Mutations in a minibinder against a Vibrio methyltransferase domain-containing protein

The starting design is a 68-residue minibinder that lays its strands and loops against a largely helical surface of its target, a methyltransferase domain-containing protein from Vibrio. All structures and effects described here are predictions from a structural model, plausible but not verified by experiment.

Target sequence: MCHTVNFYHHNAAQLAAQYNAVTFEQVHCAWRSYWPCSGEQVLDVGAGSGRDARWFAERGCKVVAIEPAQALRKLGKEYTSACSMNRVEWLDSALPDLAALNASVYRFDLILVSAVWMHLSPDQRVLAMAKLAQLLSASGKLVISLRHGPFDDARQSFAVSVDELEQHAMNVGLGLCYVEDSEDIQGRNGVTWQKVVLEKKRAGS

Starting binder sequence: MTELEKKALEKIEEMQKKAEEEGKELFMFFYPDSNELFVAVMDPDSDDDNVDTLHVNFKKNELKLTEK

Predicted complex (target, then binder):
């Protein structure tokens, strides 16, 4: 009886929180010039409940969605399956290793790391950048969102900077091609974002 | 409240009762890009892919329940 009442309150809170859910465009408009085209291969790291993965699939992309949280992954599978053509492959994996992704098999024209990077320790960021570079196609773009400001979830968080990100990228042959600041869509006090686009450097660039 | 919303709430209540009987949890997500609500009953600690889902599409005025 008490469990049933708490269950209703829990579900009501989840439903209310989902009314504040945001669209793909609201989150990703800052890097619109780099949004992938039909036929491109996309890796969505930390895909969550599948908002971005379905958006890419509906534009004609082939998507690999990485989400270690089983409940989110299961819901994401259902949401992305409502999209015809079966364009989204879901994997139980995570940075820094992405162990399910063999670089001899997978190459991506876009890799999206949205709201993930701040949860990697400095040592994990070195490993993550190296793996992401291996998975990136010759003309591919790597997009990383950086969150600045206070964190109020239970996950451990570490400070981020464009300078640190660029240093890691240069060590593996990637270069910075775009940075844009963006406001927090949820309006959280003290929270700001940067969207960073990286690409493989050509010889002599 | 629309007839679709009334039907969805009735199904959600039924799913909640079944989840309690089976010791599972109920999850809900609304997706504004597509104007869809997804409800799933699952054991979050199991890697079993058997998931009951309710899919409500507010654009198409459709409701689909899938039990596995």
């Amino acid at each position: 009886m008490c469990h049933t009442v708490n269950f209703y309150h829990h579900n009501a809170a989840q439903l209310a929180a989902q009314y504040n859910a945001v669209t793909f465009e609201q989150v990703h408009c800052a890097w619109r010039s780099y949004w992938p085209c039909s036929g491109e291969q996309v890796l969505d790291v930390g895909a969550g409940s599948g908002r971005d993965a379905r958006w890419f699939a509906e534009r004609g992309c082939k998507v690999v969605a990485i989400e270690p949280a089983q409940a989110l992954r299961k819901l994401g599978k259902e949401y992305t399956s409502a999209c015809s053509m079966n364009r989204v492959e879901w994997l139980d994996s995570a940075l820094p290793d992405l162990a399910a992704l063999n670089a001899s098999v997978y190459r991506f024209d876009l890799i999206l790391v949205s709201a993930v990077w701040m949860h990697l320790s400095p040592d994990q960021r070195v490993l993550a950048m190296a793996k992401l570079a291996q998975l990136l196609s010759a003309s591919g773009k790597l997009v990383i969102s950086l969150r600045h400001g206070p964190f109020d979830d239970a996950r451990q968080s570490f400070a981020v900077s464009v300078d640190e990100l660029e240093q890691h990228a240069m060590n593996v042959g990637l270069g910075l091609c775009y940075v844009e600041d963006s406001e927090d869509i949820q309006g959280r006090n003290g929270v700001t974002w940067q969207k960073v686009v990286l690409e493989k450097k050509r010889a002599g660039s | 409240m629309t007839e679709l919303e009334k039907k969805a709430l009735e199904k959600i209540e039924e799913m909640q009762k079944k989840a309690e009987e089976e010791g599972k949890e109920l999850f809900m997500f609304f997706y504004p890009d597509s104007n869809e609500l997804f409800v799933a009953v699952m054991d979050p600690d199991s890697d079993d892919d058997n998931v009951d889902t309710l899919h409500v599409n507010f654009k198409k005025n459709e409701l689909k329940l899938t039990e596995k």

On the binder's first strand, Phe27 and Phe29 cover a patch formed by target Ala71, Leu72 and Leu75, while Tyr31 hydrogen bonds to the backbone of target Ser49. Binder Pro32 and Asp33 follow the target from Ala21 to Phe24. On the second strand, Glu36 forms a salt bridge with target Arg54, and Phe38 and Met42 lie along the target helix that carries Lys74, Glu78 and Tyr79. This design is the first baseline, meaning the best design so far, against which a trial is judged.

Trial 1 is F38K, and following this mutation, predicted binding is greatly reduced. Binder Phe38 rests against target Glu78 and Tyr79, but with lysine there the binder can no longer be placed reliably. A positive charge near a glutamate may look attractive, yet the likely lesson is that this strand position needs a nonpolar side chain. Phe38 stays.

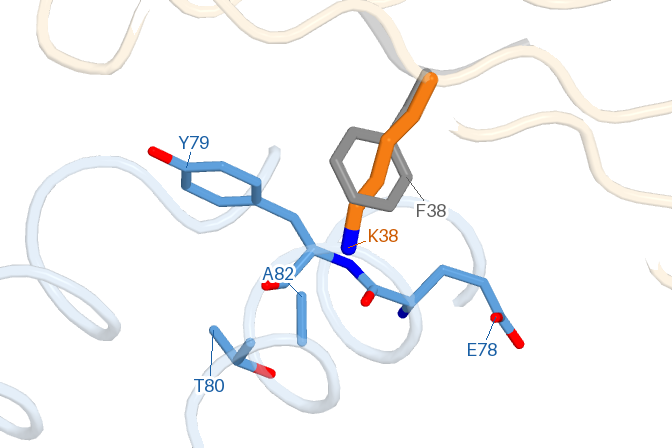
F38K laid onto the baseline pose, with the old side chain in gray, the new one in orange, and target Glu78, Tyr79, Thr80 and Ala82 in blue. In every panel, a dashed line is a polar contact in that particular model; the text goes by what most predictions agree on, which may be fewer bonds.

In trial 2, the F29L variant is predicted to bind about as well as the baseline. The phenylalanine reaches target Ser49, Leu72 and Leu75, whereas the smaller leucine keeps only Leu75. The ring's extra reach appears to add little in this setting, and the mutation is not carried forward.

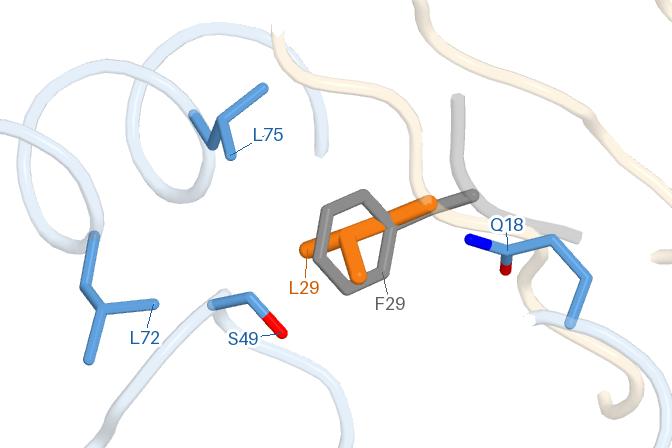
F29L with target Gln18, Ser49, Leu72 and Leu75.

Versus the baseline, the V51T variant of trial 3 is predicted to be about an equally good binder. Val51, in a binder loop, leans on target Lys74. Threonine, similar in shape but more polar, only grazes it, while binder Met28 picks up target Ala12. These small shifts seem to matter little, and the baseline stands.

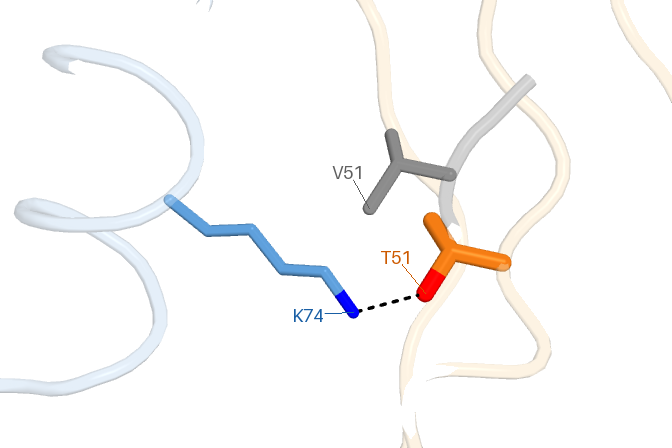
V51T beside target Lys74.

Trial 4 makes D45L, which leaves computed binding essentially unaltered. Binder Asp45 sits in a loop and just brushes target Gln70, and leucine finds no lasting partner. A hydrophobic side chain presumably offers nothing without a surface to cover, so Asp45 remains.

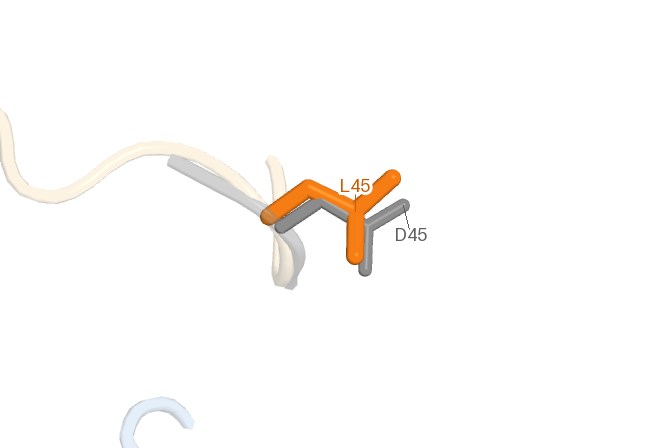
D45L with the old binder laid onto the new pose and no target residue near enough to draw.

In trial 5, the F38L variant is predicted to be a far better binder than the baseline. Leucine keeps the contacts that phenylalanine makes with target Glu78 and Tyr79, and adds target Leu75. Its branched, nonpolar end probably fits this face of the helix better than a flat ring does, which shows how a smaller residue can meet more neighbors. F38L enters the baseline.

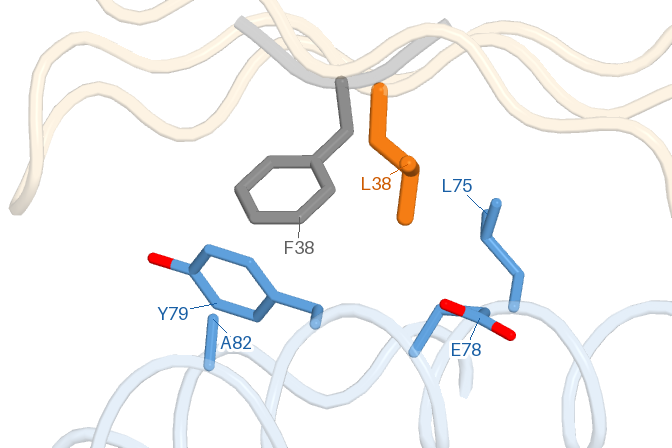
F38L with target Leu75, Glu78, Tyr79 and Ala82.

Versus this new baseline, the Y31F variant of trial 6 is expected to be the weaker binder. The ring still lies against target Ser49 and Tyr79 and now meets Arg51, but the hydrogen bond to the Ser49 backbone disappears along with the hydroxyl. That is the simplest explanation, although contacts also shift elsewhere: binder Ile12 gains target Leu15, for example, and binder Thr53 loses target Glu78. Tyr31 is retained.

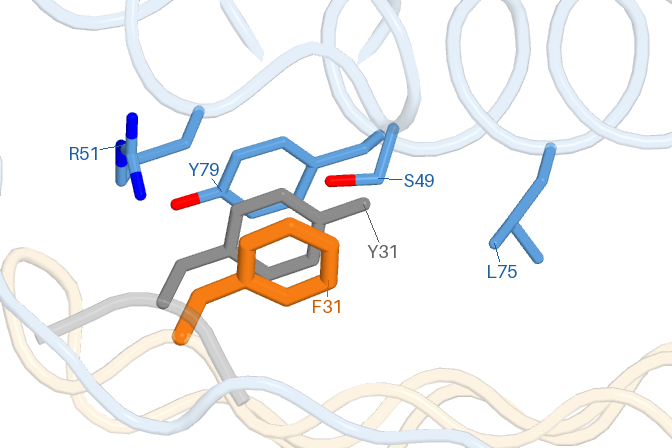
Y31F with target Ser49, Arg51, Leu75 and Tyr79.

Following Q16K in trial 7, modelled binding is about the same. Gln16, on the binder's first helix, skims target Phe7 and Gln14. Lysine forms a hydrogen bond to the Gln14 backbone, and binder Phe30 and Phe58 gain contacts with target Ala21 and Phe7, respectively. The added contacts bring no evident benefit, and the mutation is set aside.

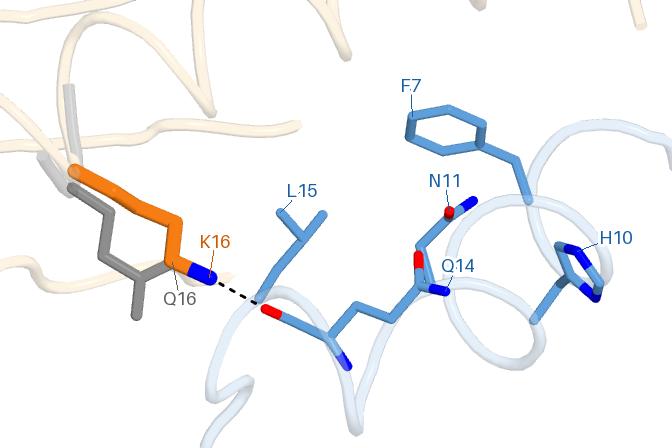
Q16K with target Phe7, His10, Asn11, Gln14 and Leu15.

In trial 8, the Y31A variant is a worse predicted binder than the baseline. Alanine still touches target Tyr79 but gives up both the packing and the hydrogen bond at target Ser49. Binder Phe29 gains Tyr79, while binder Phe27, Asp33 and Leu38 each lose a contact. The tyrosine may therefore help seat its neighbors as well, and it stays.

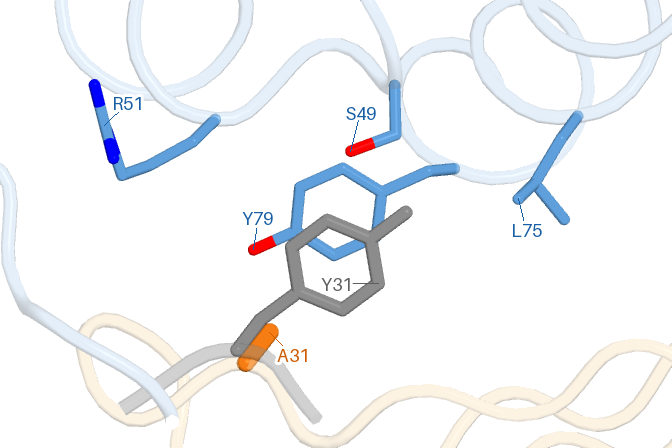
Y31A with target Ser49, Arg51, Leu75 and Tyr79.

Versus the baseline, the Y31I variant of trial 9 is predicted to be much the weaker binder. The tyrosine's contacts with target Ser49 and Tyr79 give way to a complex with no dependable arrangement. Losing the hydroxyl is unlikely to be the whole story, since phenylalanine and alanine also lack it and cost less. Isoleucine branches next to the backbone and may put bulk where it cannot fit. The baseline is unchanged.

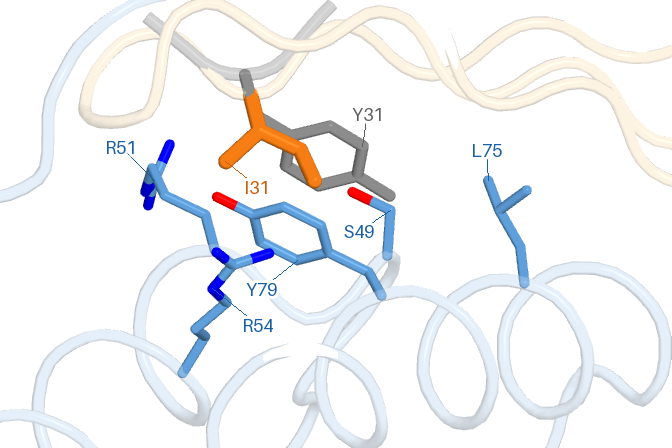
Y31I laid onto the baseline pose, with target Ser49, Arg51, Arg54, Leu75 and Tyr79.

Trial 10 makes V51F, and predicted binding is enhanced. In the current baseline, binder Val51 hardly reaches target Lys74, whereas phenylalanine lies against both Lys74 and Glu78. These charged residues have hydrocarbon stems that a ring can cover. Reach is probably what counts, since the valine-sized threonine makes no difference in trial 3. V51F joins F38L in the baseline.

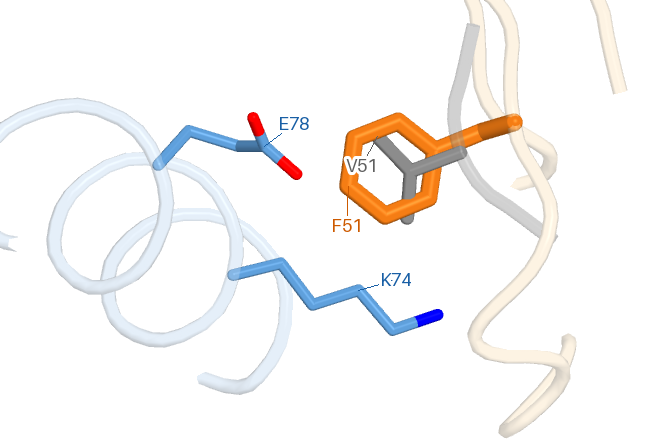
V51F with target Lys74 and Glu78.

Trial 11 applies F29L to this baseline, and the variant is predicted to be the better binder. As in trial 2, leucine keeps target Leu75 and lets go of Ser49 and Leu72, and here binder Leu38 also loses target Tyr79. The contacts alone do not explain the gain. The background now holds F38L/V51F, and either or both may change what fits at position 29. A neutral mutation can thus be worth retesting once its surroundings change. F29L is carried forward.

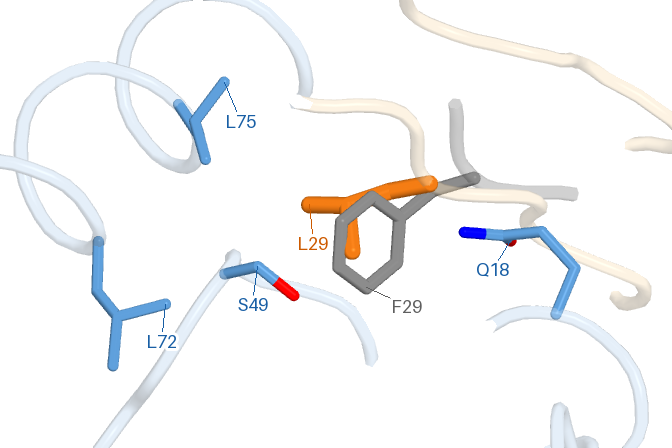
F29L with target Gln18, Ser49, Leu72 and Leu75.

Versus the updated baseline, the T66K variant of trial 12 is expected to bind about equally well. Thr66, on the binder's fourth strand, has no stable contact with the target. Lysine forms a salt bridge with target Glu78, while binder Phe30 loses its packing against target Gln18. That loss, or the cost of drawing two charges away from water, may cancel the benefit. Thr66 remains.

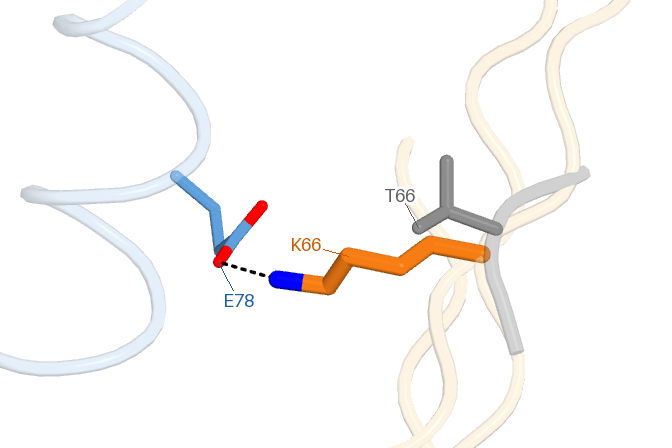
T66K beside target Glu78.

Following M42V in trial 13, predicted binding is reduced. Met42 extends from the binder's second strand across target Ala71, Lys74 and Leu75, but valine manages only a glancing contact with Lys74. Other losses include the backbone hydrogen bond from binder Pro44 to target Gln70. Both side chains are nonpolar, so methionine's length and flexibility are probably what matter. Met42 is kept.

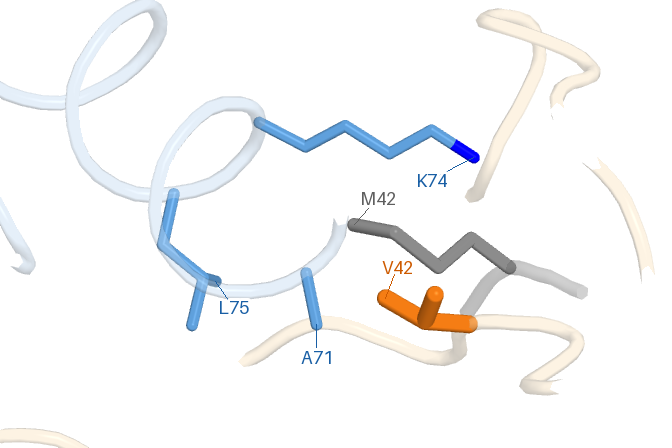
M42V with target Ala71, Lys74 and Leu75.

In trial 14, the F30Y variant is modelled as about as good a binder as the baseline. Phe30, on the binder's first strand, contacts target Gln18 and Ala21, and its backbone hydrogen bonds to Gln18. Tyrosine retains only a faint touch on Ala21. The contacts do not show why this costs so little, and the mutation is not adopted.

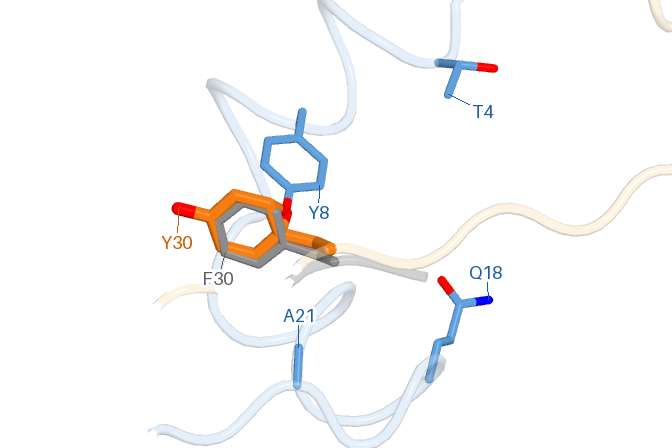
F30Y with target Thr4, Tyr8, Gln18 and Ala21.

Versus the baseline, the E5M variant of trial 15 is predicted to be a comparable binder. Glu5, on the binder's first helix, has no steady partner, and methionine only just reaches target Leu15. It probably buries too little surface to matter, so Glu5 stays.

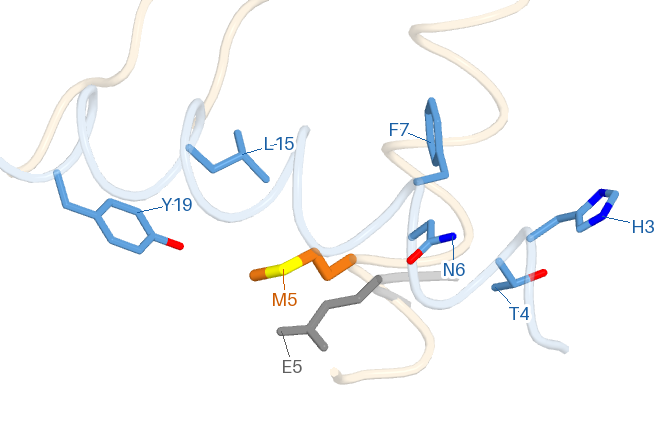
E5M with target His3, Thr4, Asn6, Phe7, Leu15 and Tyr19.

The best design overall is F29L/F38L/V51F, which is predicted to bind far better than the start and has a confidently modelled interface.

Final binder sequence: MTELEKKALEKIEEMQKKAEEEGKELFMLFYPDSNELLVAVMDPDSDDDNFDTLHVNFKKNELKLTEK

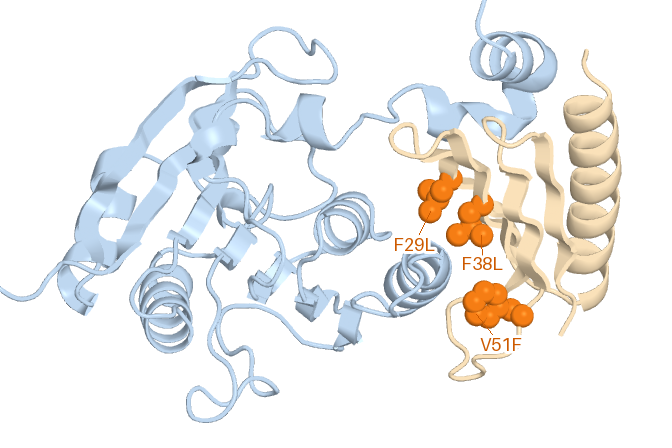
The final complex, with the target in pale blue, the binder in pale orange, and the F29L/F38L/V51F side chains as orange spheres.

The predictions favor a binder that covers the target helix from Ala71 to Tyr79 with nonpolar side chains sized to each site. On the binder, that means leucine at 38, a long methionine at 42, and a phenylalanine at 51 that spans target Lys74 and Glu78. With those in place, leucine is preferred at 29, against target Leu75. Position 31 favors tyrosine, which combines ring packing with a hydrogen bond to the backbone of target Ser49. Binder Pro32 and Asp33, and the salt bridge from binder Glu36 to target Arg54, also contribute contacts, although no trial tests them.

The predictions argue most strongly against lysine at binder position 38 and isoleucine at 31, and also against phenylalanine or alanine at 31 and a short valine at 42. They give no clear reward for new polar contacts from positions 16 and 66, or for hydrophobic residues at 5 and 45, where there seems to be little target surface within reach.